Biochemist: The target is a putative gamma-glutamyltranspeptidase 3-like protein from Pentapetalae, possibly just one domain of it, and the design is a 72-residue minibinder.

Target sequence: MTPIIVLKDNQLAGVLGGSGGMYIIPAVIQVFLNHFIIGMEPLAAVQSPRVYHKLIPNVVLYENWTVLDGDHIELPEERKQFLEERGHQLEPKEGGAICQLVVQNLQNPMDKGWKNRKVPKDLIFRGMLTAVSDPRKDGRPAAI

Starting design: EEDVEWKIKEGLKVYLRFYEEKEEDDKEEPGMFILDIEPDGNRYRFTNPYSSAKYSGEIYKLLQILLDLIKN

Predicted complex (target, then binder):
Amino acid sequence: MTPIIVLKDNQLAGVLGGSGGMYIIPAVIQVFLNHFIIGMEPLAAVQSPRVYHKLIPNVVLYENWTVLDGDHIELPEERKQFLEERGHQLEPKEGGAICQLVVQNLQNPMDKGWKNRKVPKDLIFRGMLTAVSDPRKDGRPAAI
Amino acid sequence: EEDVEWKIKEGLKVYLRFYEEKEEDDKEEPGMFILDIEPDGNRYRFTNPYSSAKYSGEIYKLLQILLDLIKN
């Protein structure tokens, strides 16, 4: 897998990667937009429901499934309605791609001597890096 | 190289560039694409160092949809 590089004003701001074949690039583009352009927190950016489009058929595929750990991922009804008002046909999709995100938190002062509050274990990086994993990790739809 | 500009709000510009793969001997290296977005005076560059021009249509369509969603 080839990593995707994000620069902010010519400085390294993040790295994205994924798995899922043809769905990788659509997924990482959405995570990129969610975090860097919309301003979602890193985990939220990765978790947000995704859409896909393969040109033919001319439909928007929207995520609608439950991952094995019980979390349901579905494009909100408001977003579905917005797309329908623009003339899109929608179809549900189970699964897609798994995306990983590492972002550089610029000038995030993490004092090693501060308070009794600890950084969550899955965020073991200190200083300027935050790494998140995709909870979709299994990619398996909630089937019968 | 294709530049596509979307006006999501005042001062926001989006540029999509595809660089064609270069043929060297009898092998073709995949190209790449760069997506530049300039919100509020900052420039974010998303660089995909592996891309094929055959996927440009799907990427373009996806971006149209996503940028419309961001615009609300």
């Amino acid at each position: 897998m080839t990593p995707i590089i994000v620069l902010k004003d010519n400085q390294l701001a993040g790295v994205l990667g994924g798995s899922g074949g043809m769905y990788i690039i659509p997924a990482v583009i959405q995570v990129f937009l969610n975090h860097f352009i919309i301003g979602m927190e890193p985990l939220a950016a990765v978790q947000s429901p995704r859409v896909y489009h393969k040109l033919i058929p001319n439909v928007v595929l929207y995520e609608n499934w439950t991952v094995l750990d019980g979390d349901h991922i579905e494009l909100p009804e408001e977003r579905k309605q917005f797309l329908e008002e623009r003339g899109h046909q929608l179809e549900p999709k189970e699964g897609g791609a798994i995306c990983q995100l590492v972002v550089q938190n610029l000038q995030n002062p993490m004092d090693k001597g501060w308070k009794n509050r600890k950084v969550p274990k899955d965020l073991i990086f200190r200083g300027m890096l935050t790494a998140v994993s995709d909870p979709r990790k299994d990619g398996r739809p909630a089937a019968i | 190289e294709e530049d596509v500009e979307w006006k999501i709000k005042e001062g926001l510009k989006v540029y999509l560039r595809f660089y064609e793969e270069k043929e060297e001997d009898d092998k073709e290296e995949p190209g790449m694409f760069i997506l530049d977005i300039e919100p509020d005076g900052n420039r974010y560059r998303f660089t995909n160092p592996y891309s094929s021009a055959k996927y440009s249509g799907e990427i373009y369509k996806l971006l149209q949809i996503l940028l419309d969603l961001i615009k609300n």

How does the design sit?

Structural biologist: Every structure and binding outcome here comes from computation, not experiment. The binder's strand from R43 to N48 pairs with the target's edge around I5, L7 and D9. Side chains from that strand and its neighbour cover the target helix bearing I25, I29 and F32. A binder helix, contacting from E58 to I70, runs from the target's K54 and L55 toward its F82 and R86.

Biochemist: The first step is L63D, at a binder helix leucine that only grazes the target's I29. Is that predicted to be favourable or unfavourable for binding?

Structural biologist: Strongly unfavourable, with no reliable pose. So slight a contact doesn't explain that. The leucine may support the binder's own core, where a charge would be costly.

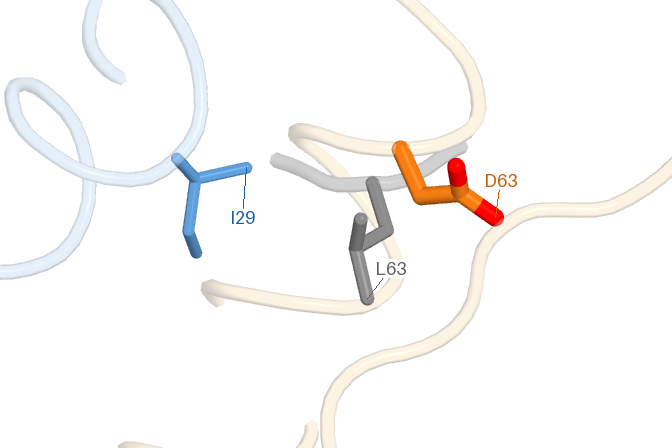
L63D near the target's I29, with the old side chain gray, the new one orange and target residues blue. The close-ups each come from a single predicted structure, whose polar contacts are dashed; the text goes by what most predictions agree on, which may be fewer bonds.

Biochemist: Back on the starting design, take P39G with I65H. The proline touches the target's I37, and the isoleucine its H53 and H88. Better binder, worse or equivalent?

Structural biologist: A far worse one, by prediction, and its placement is uncertain. Glycine may loosen the strand, and histidine makes a hydrophobic contact more polar, but their effects can't be separated.

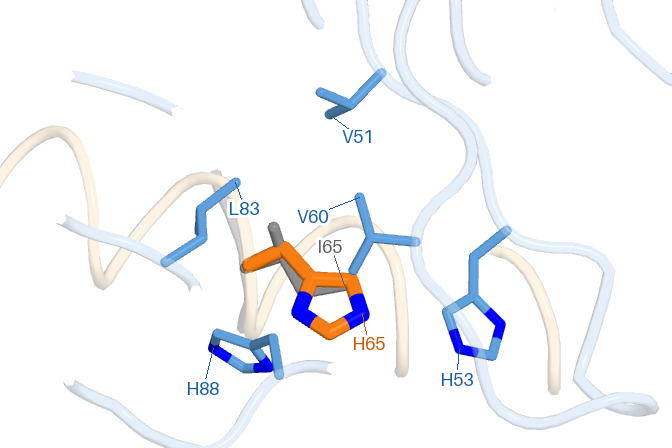
I65H among the target's V51, H53, V60, L83 and H88.

Biochemist: Now Y44D and F46Y. The binder's Y44 lies against the target's K8, F32, F36 and I37, and F46 against its I4, V28, I29 and F32. Is binding worse or better?

Structural biologist: Far worse in the model, which finds no convincing arrangement. Both changes put polar groups into a largely greasy patch, and either could be responsible.

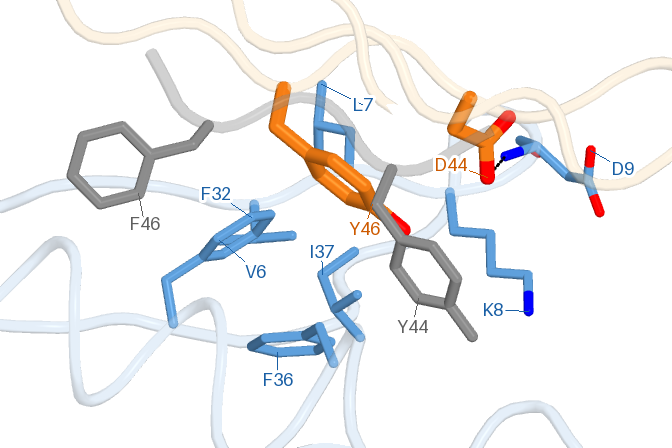
F46Y and Y44D, with target residues including K8, F32, F36 and I37.

Biochemist: The binder's I37 contacts the target's F32 and the target's own I37. Does I37N push affinity up or down?

Structural biologist: Predicted affinity goes down, and the pose becomes doubtful. An amide probably finds no hydrogen-bond partner among those nonpolar side chains.

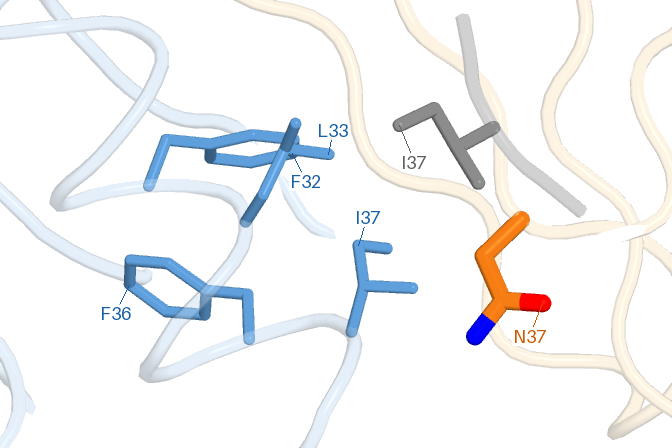
I37N beside the target's F32, L33, F36 and I37.

Biochemist: And I37Y, replacing the same isoleucine against the same target residues: favourable or unfavourable?

Structural biologist: It is computed to be very unfavourable, again without a trustworthy pose. The ring may be too bulky, which suggests the site wants something compact as well as nonpolar.

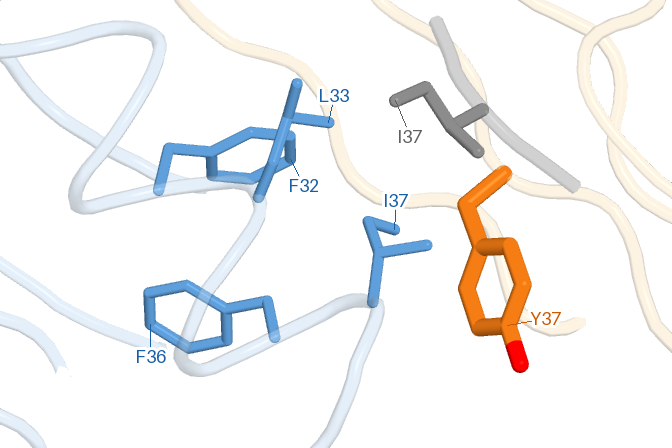
I37Y beside the target's F32, L33, F36 and I37.

Biochemist: Next come R45W and D68I. The binder's R45 pairs through its backbone with the target's L7, while D68 touches the target's F82 and forms a salt bridge with its R86. How does that binder compare?

Structural biologist: It is expected to be much worse, with no dependable placement. Isoleucine cannot make the salt bridge, and tryptophan might crowd the paired strands. Neither is tested alone.

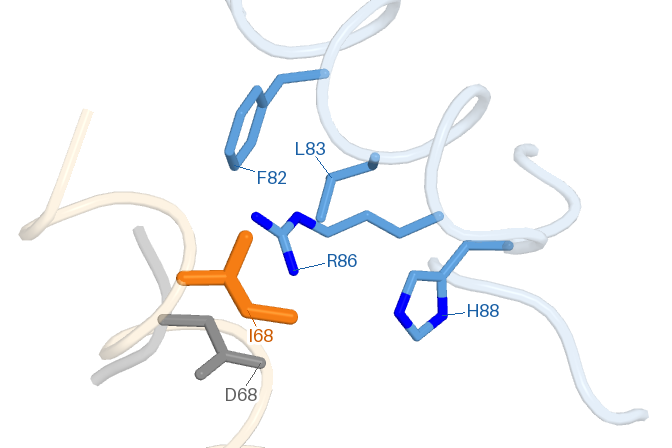
D68I near the target's F82, L83, R86 and H88.

Biochemist: L35A shortens a binder strand residue resting on the target's F32. Is binding worse or better?

Structural biologist: Much worse, the prediction says, and the docking is unresolved. Alanine probably leaves a gap over that ring.

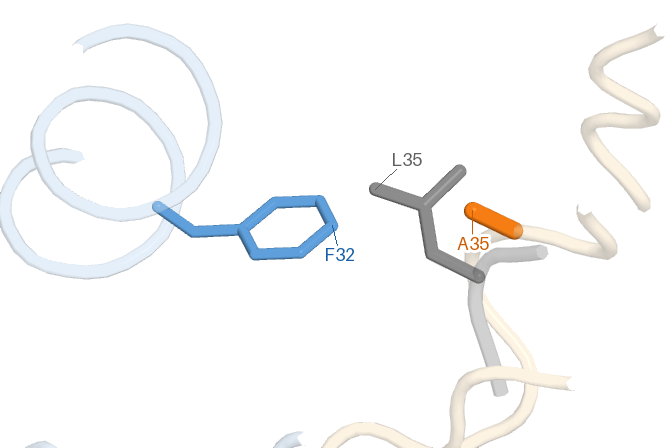
L35A near the target's F32, with the variant laid onto the earlier design's pose.

Biochemist: The binder's R43 hydrogen-bonds through its backbone to the target's D9. Would R43N move affinity up or down?

Structural biologist: Sharply down, as modelled, with no firm pose. Backbone bonds don't explain that, since asparagine could make them too. Its weaker tendency to form strands may matter.

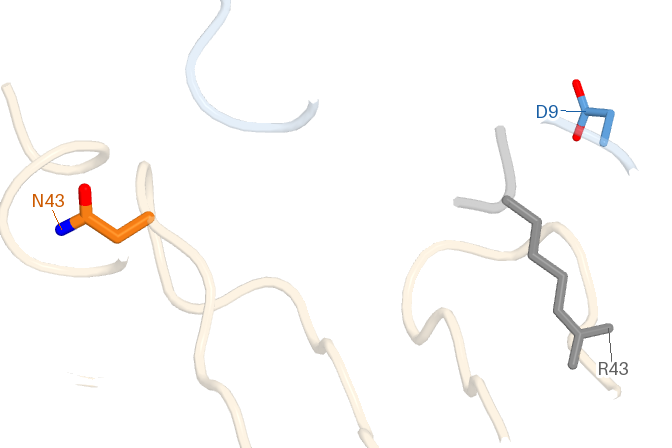
R43N near the target's D9, with the variant laid onto the earlier design's pose.

Biochemist: R43D alters that same partner of the target's D9, along with K61W, where the lysine lies on the target's H53 and L55. Favourable or unfavourable?

Structural biologist: Heavily unfavourable in the prediction, and no pose is credible. Aspartate is another poor strand former and could repel the target's D9, though tryptophan's bulk may contribute.

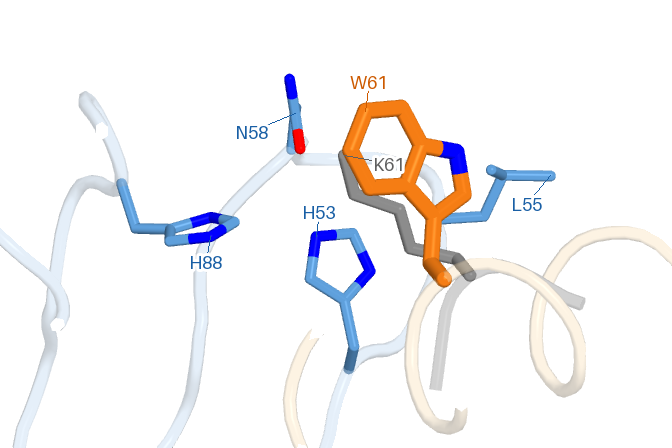
K61W near the target's H53, L55, N58 and H88.

Biochemist: Y44E by itself replaces the ring lying on the target's K8, F32, F36 and I37. Better, worse or equivalent?

Structural biologist: A far worse predicted binder, which can't be placed with confidence. Even with the target's K8 nearby, a carboxylate seems a poor substitute for an aromatic ring.

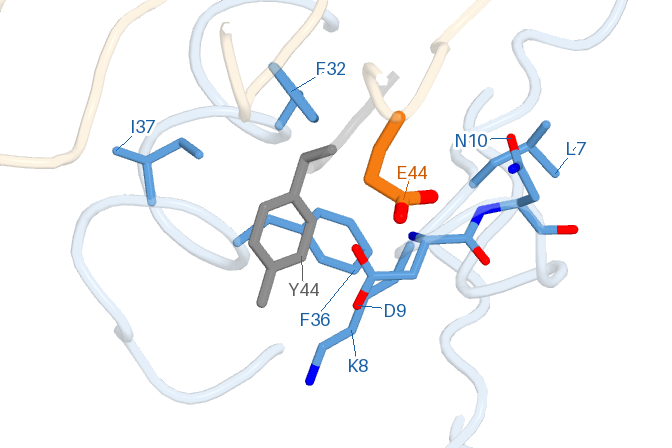
Y44E near the target's K8, F32, F36 and I37, with the variant laid onto the earlier design's pose.

Biochemist: The binder's L62 sits against the target's P26 and V51. Is binding worse or better with L62W?

Structural biologist: Predicted binding is worse. Tryptophan keeps the target's P26 and reaches its I25 and H53, but gives up V51. Leucine probably fits that recess better. The starting design remains the best design so far.

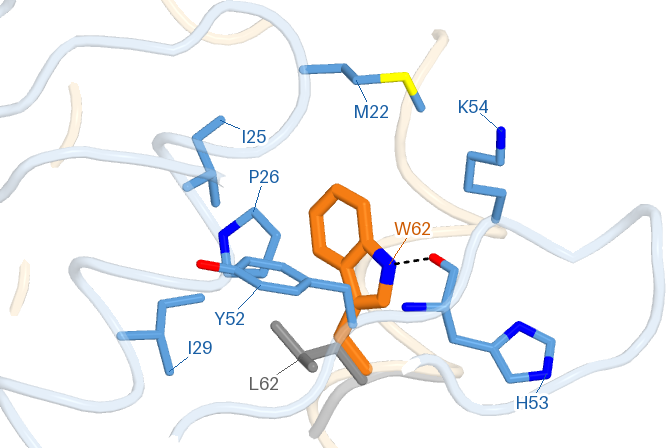
L62W among target residues including I25, P26 and H53.

Biochemist: Now I37V with T47I. The binder's I37 touches the target's F32 and I37, and T47 pairs backbones with the target's I5. Does affinity go up or down?

Structural biologist: Up, by prediction, so both changes carry forward in the best design so far. Valine retains its predecessor's contacts, while I47 keeps the pairing and adds packing on the target's L7. The binder's N42, R45 and F46 pick up the target's K8, L7 and L16 respectively, although N48 leaves the target's I4. Both new residues are beta-branched and nonpolar, which plausibly suits these strands, but neither can take sole credit.

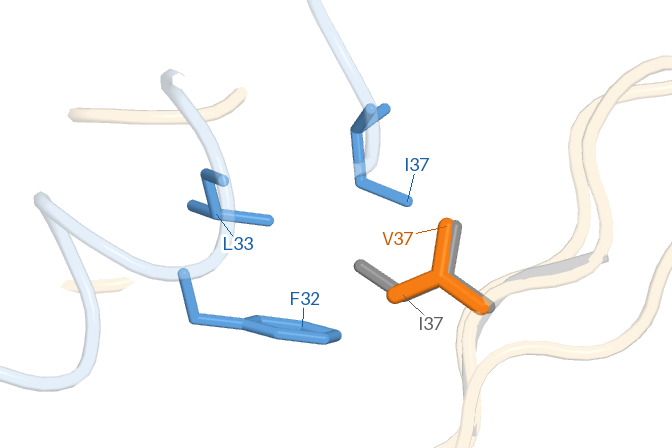
I37V against the target's F32, L33 and I37.

Biochemist: On that design, try R43L and Y44F, at the backbone link to the target's D9 and the ring on its K8, F32, F36 and I37. Favourable or unfavourable?

Structural biologist: Neither; it looks neutral in the model, and isn't kept. Both positions hold their contacts, with small shifts elsewhere. Here the arginine's charge and the tyrosine's hydroxyl seem dispensable. Leucine suits a strand better than asparagine or aspartate, which fits the earlier steps.

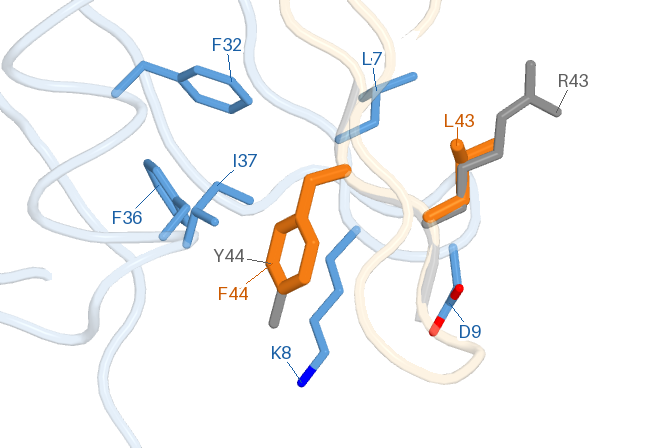
Y44F and R43L, with target residues including D9, F32, F36 and I37.

Biochemist: The binder's L69 touches the target's R79, F82 and L83, and its backbone hydrogen-bonds to R79. What kind of binder does L69M make?

Structural biologist: An equivalent one, as computed, so leucine stays. Methionine preserves the hydrogen bond and the contacts with the target's F82 and L83, but not the packing on R79. A similar hydrophobic side chain apparently serves.

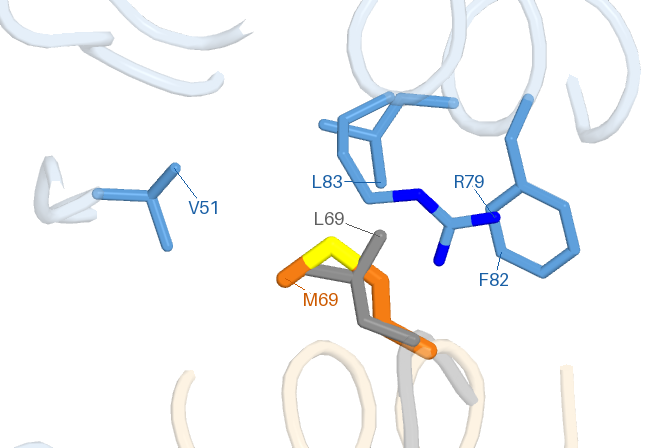
L69M near the target's V51, R79, F82 and L83.

Biochemist: Take Y50W with I65N. In the best design so far, Y50 touches the target's T2 and I4 and hydrogen-bonds to the T2 backbone, while I65 meets the target's H53 and H88. Worse or better?

Structural biologist: Binding is expected to be worse. Tryptophan keeps the hydrogen bond but lies on the target's M1 and I24 instead. Asparagine trades its packing for a hydrogen bond to the target's H88. Losing that nonpolar cover may be the cost, as it may be with I65H, though neither is isolated.

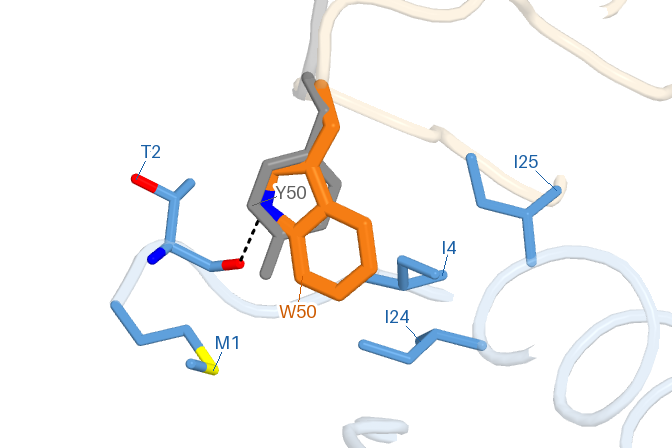
Y50W near the target's M1, T2, I4, I24 and I25.

Biochemist: P39K replaces the binder proline that touches the target's I37. Up or down?

Structural biologist: Modelled affinity goes up, and K39 joins V37 and I47 in the best design so far. Lysine still contacts the target's I37 and now hydrogen-bonds to its backbone. The binder's N42 also bonds to the target's D9 and N48 regains the target's I4, while P49 loses that I4 and Y50 loses its bond to the target's T2. Lysine probably helps by offering both a packing surface and a donor at the helix end; glycine has no side chain for either job.

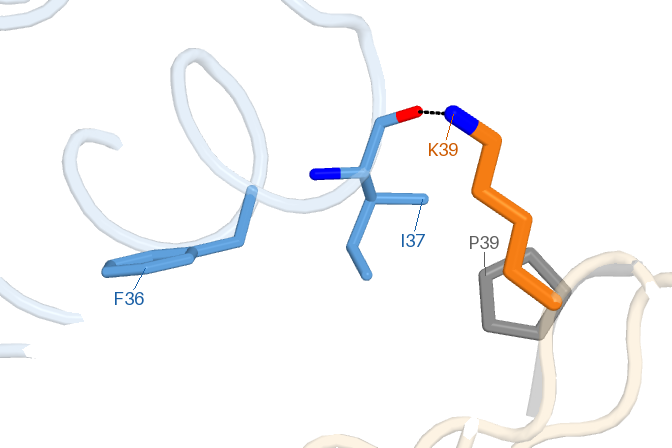
P39K beside the target's F36 and I37.

Biochemist: Next are F33L and E58K. The binder's F33 covers the target's I25 and I29, and E58 lies along its K54 and L55. Favourable or unfavourable?

Structural biologist: Neither, by prediction, and they aren't adopted. Leucine only brushes the target's I25, but the binder's I59 gains the target's P26 and I29, perhaps compensating. K58 keeps the same neighbours despite the reversed charge, so that contact may be mostly packing.

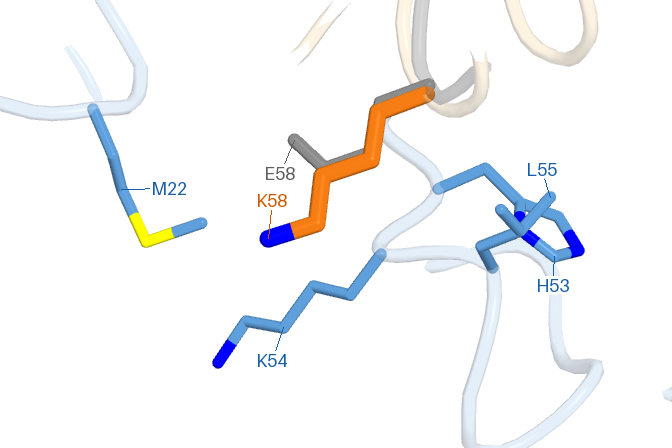
E58K near the target's M22, H53, K54 and L55.

Biochemist: Consider Y44F with Y50F. The binder's Y44 still rests on the target's K8, F32, F36 and I37, while Y50 now hardly reaches its T2. Better, worse or equivalent?

Structural biologist: Equivalent in the prediction, so both tyrosines stay. F44 makes the same contacts, and F50 settles against the target's T2. Neither hydroxyl appears to matter much.

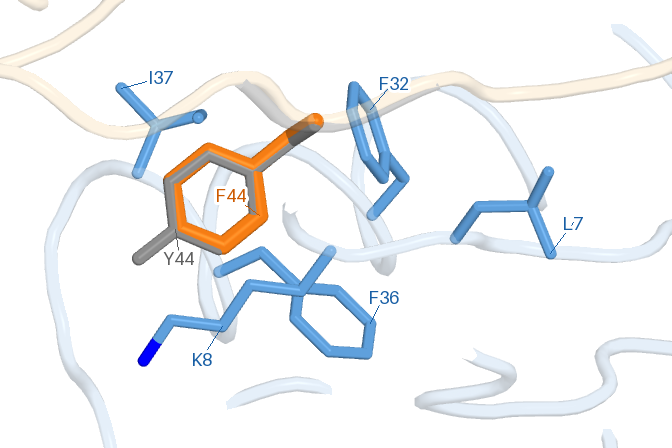
Y44F among the target's L7, K8, F32, F36 and I37.

Biochemist: Which design is best overall?

Structural biologist: The one carrying I37V, T47I and P39K. It is predicted to bind far better than the start, with a confidently modelled interface.

Final design: EEDVEWKIKEGLKVYLRFYEEKEEDDKEEPGMFILDVEKDGNRYRFINPYSSAKYSGEIYKLLQILLDLIKN

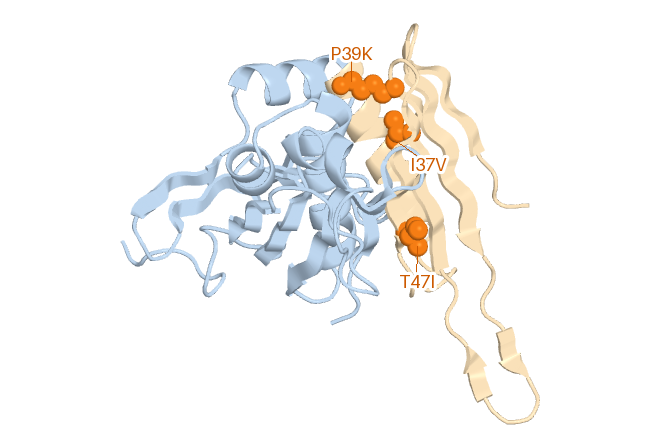
The whole final complex, with the target pale blue, the binder pale orange and the side chains that differ from the start as orange spheres.

Biochemist: So what does this target want from a binder?

Structural biologist: The predictions favor a strand paired with the target's I5, L7 and D9, backed by hydrophobic cover over its I29, F32, F36 and I37. On the binder, that means aromatic rings at 44 and 46, leucine at 35 and a compact nonpolar residue at 37. Arginine or leucine serves at 43. Isoleucine at 47 is favored, at least alongside V37, as is lysine at 39 to reach the target's backbone.

Along the binder's helix, they favor leucine at 62 and 63, leucine or methionine at 69 and, less certainly, isoleucine at 65. Binder positions 33, 50 and 58 appear to allow some variation. The things to avoid are acids at 44 or 63, asparagine at 37 or 43, trimming 35 to alanine, and large rings at 37 or 62.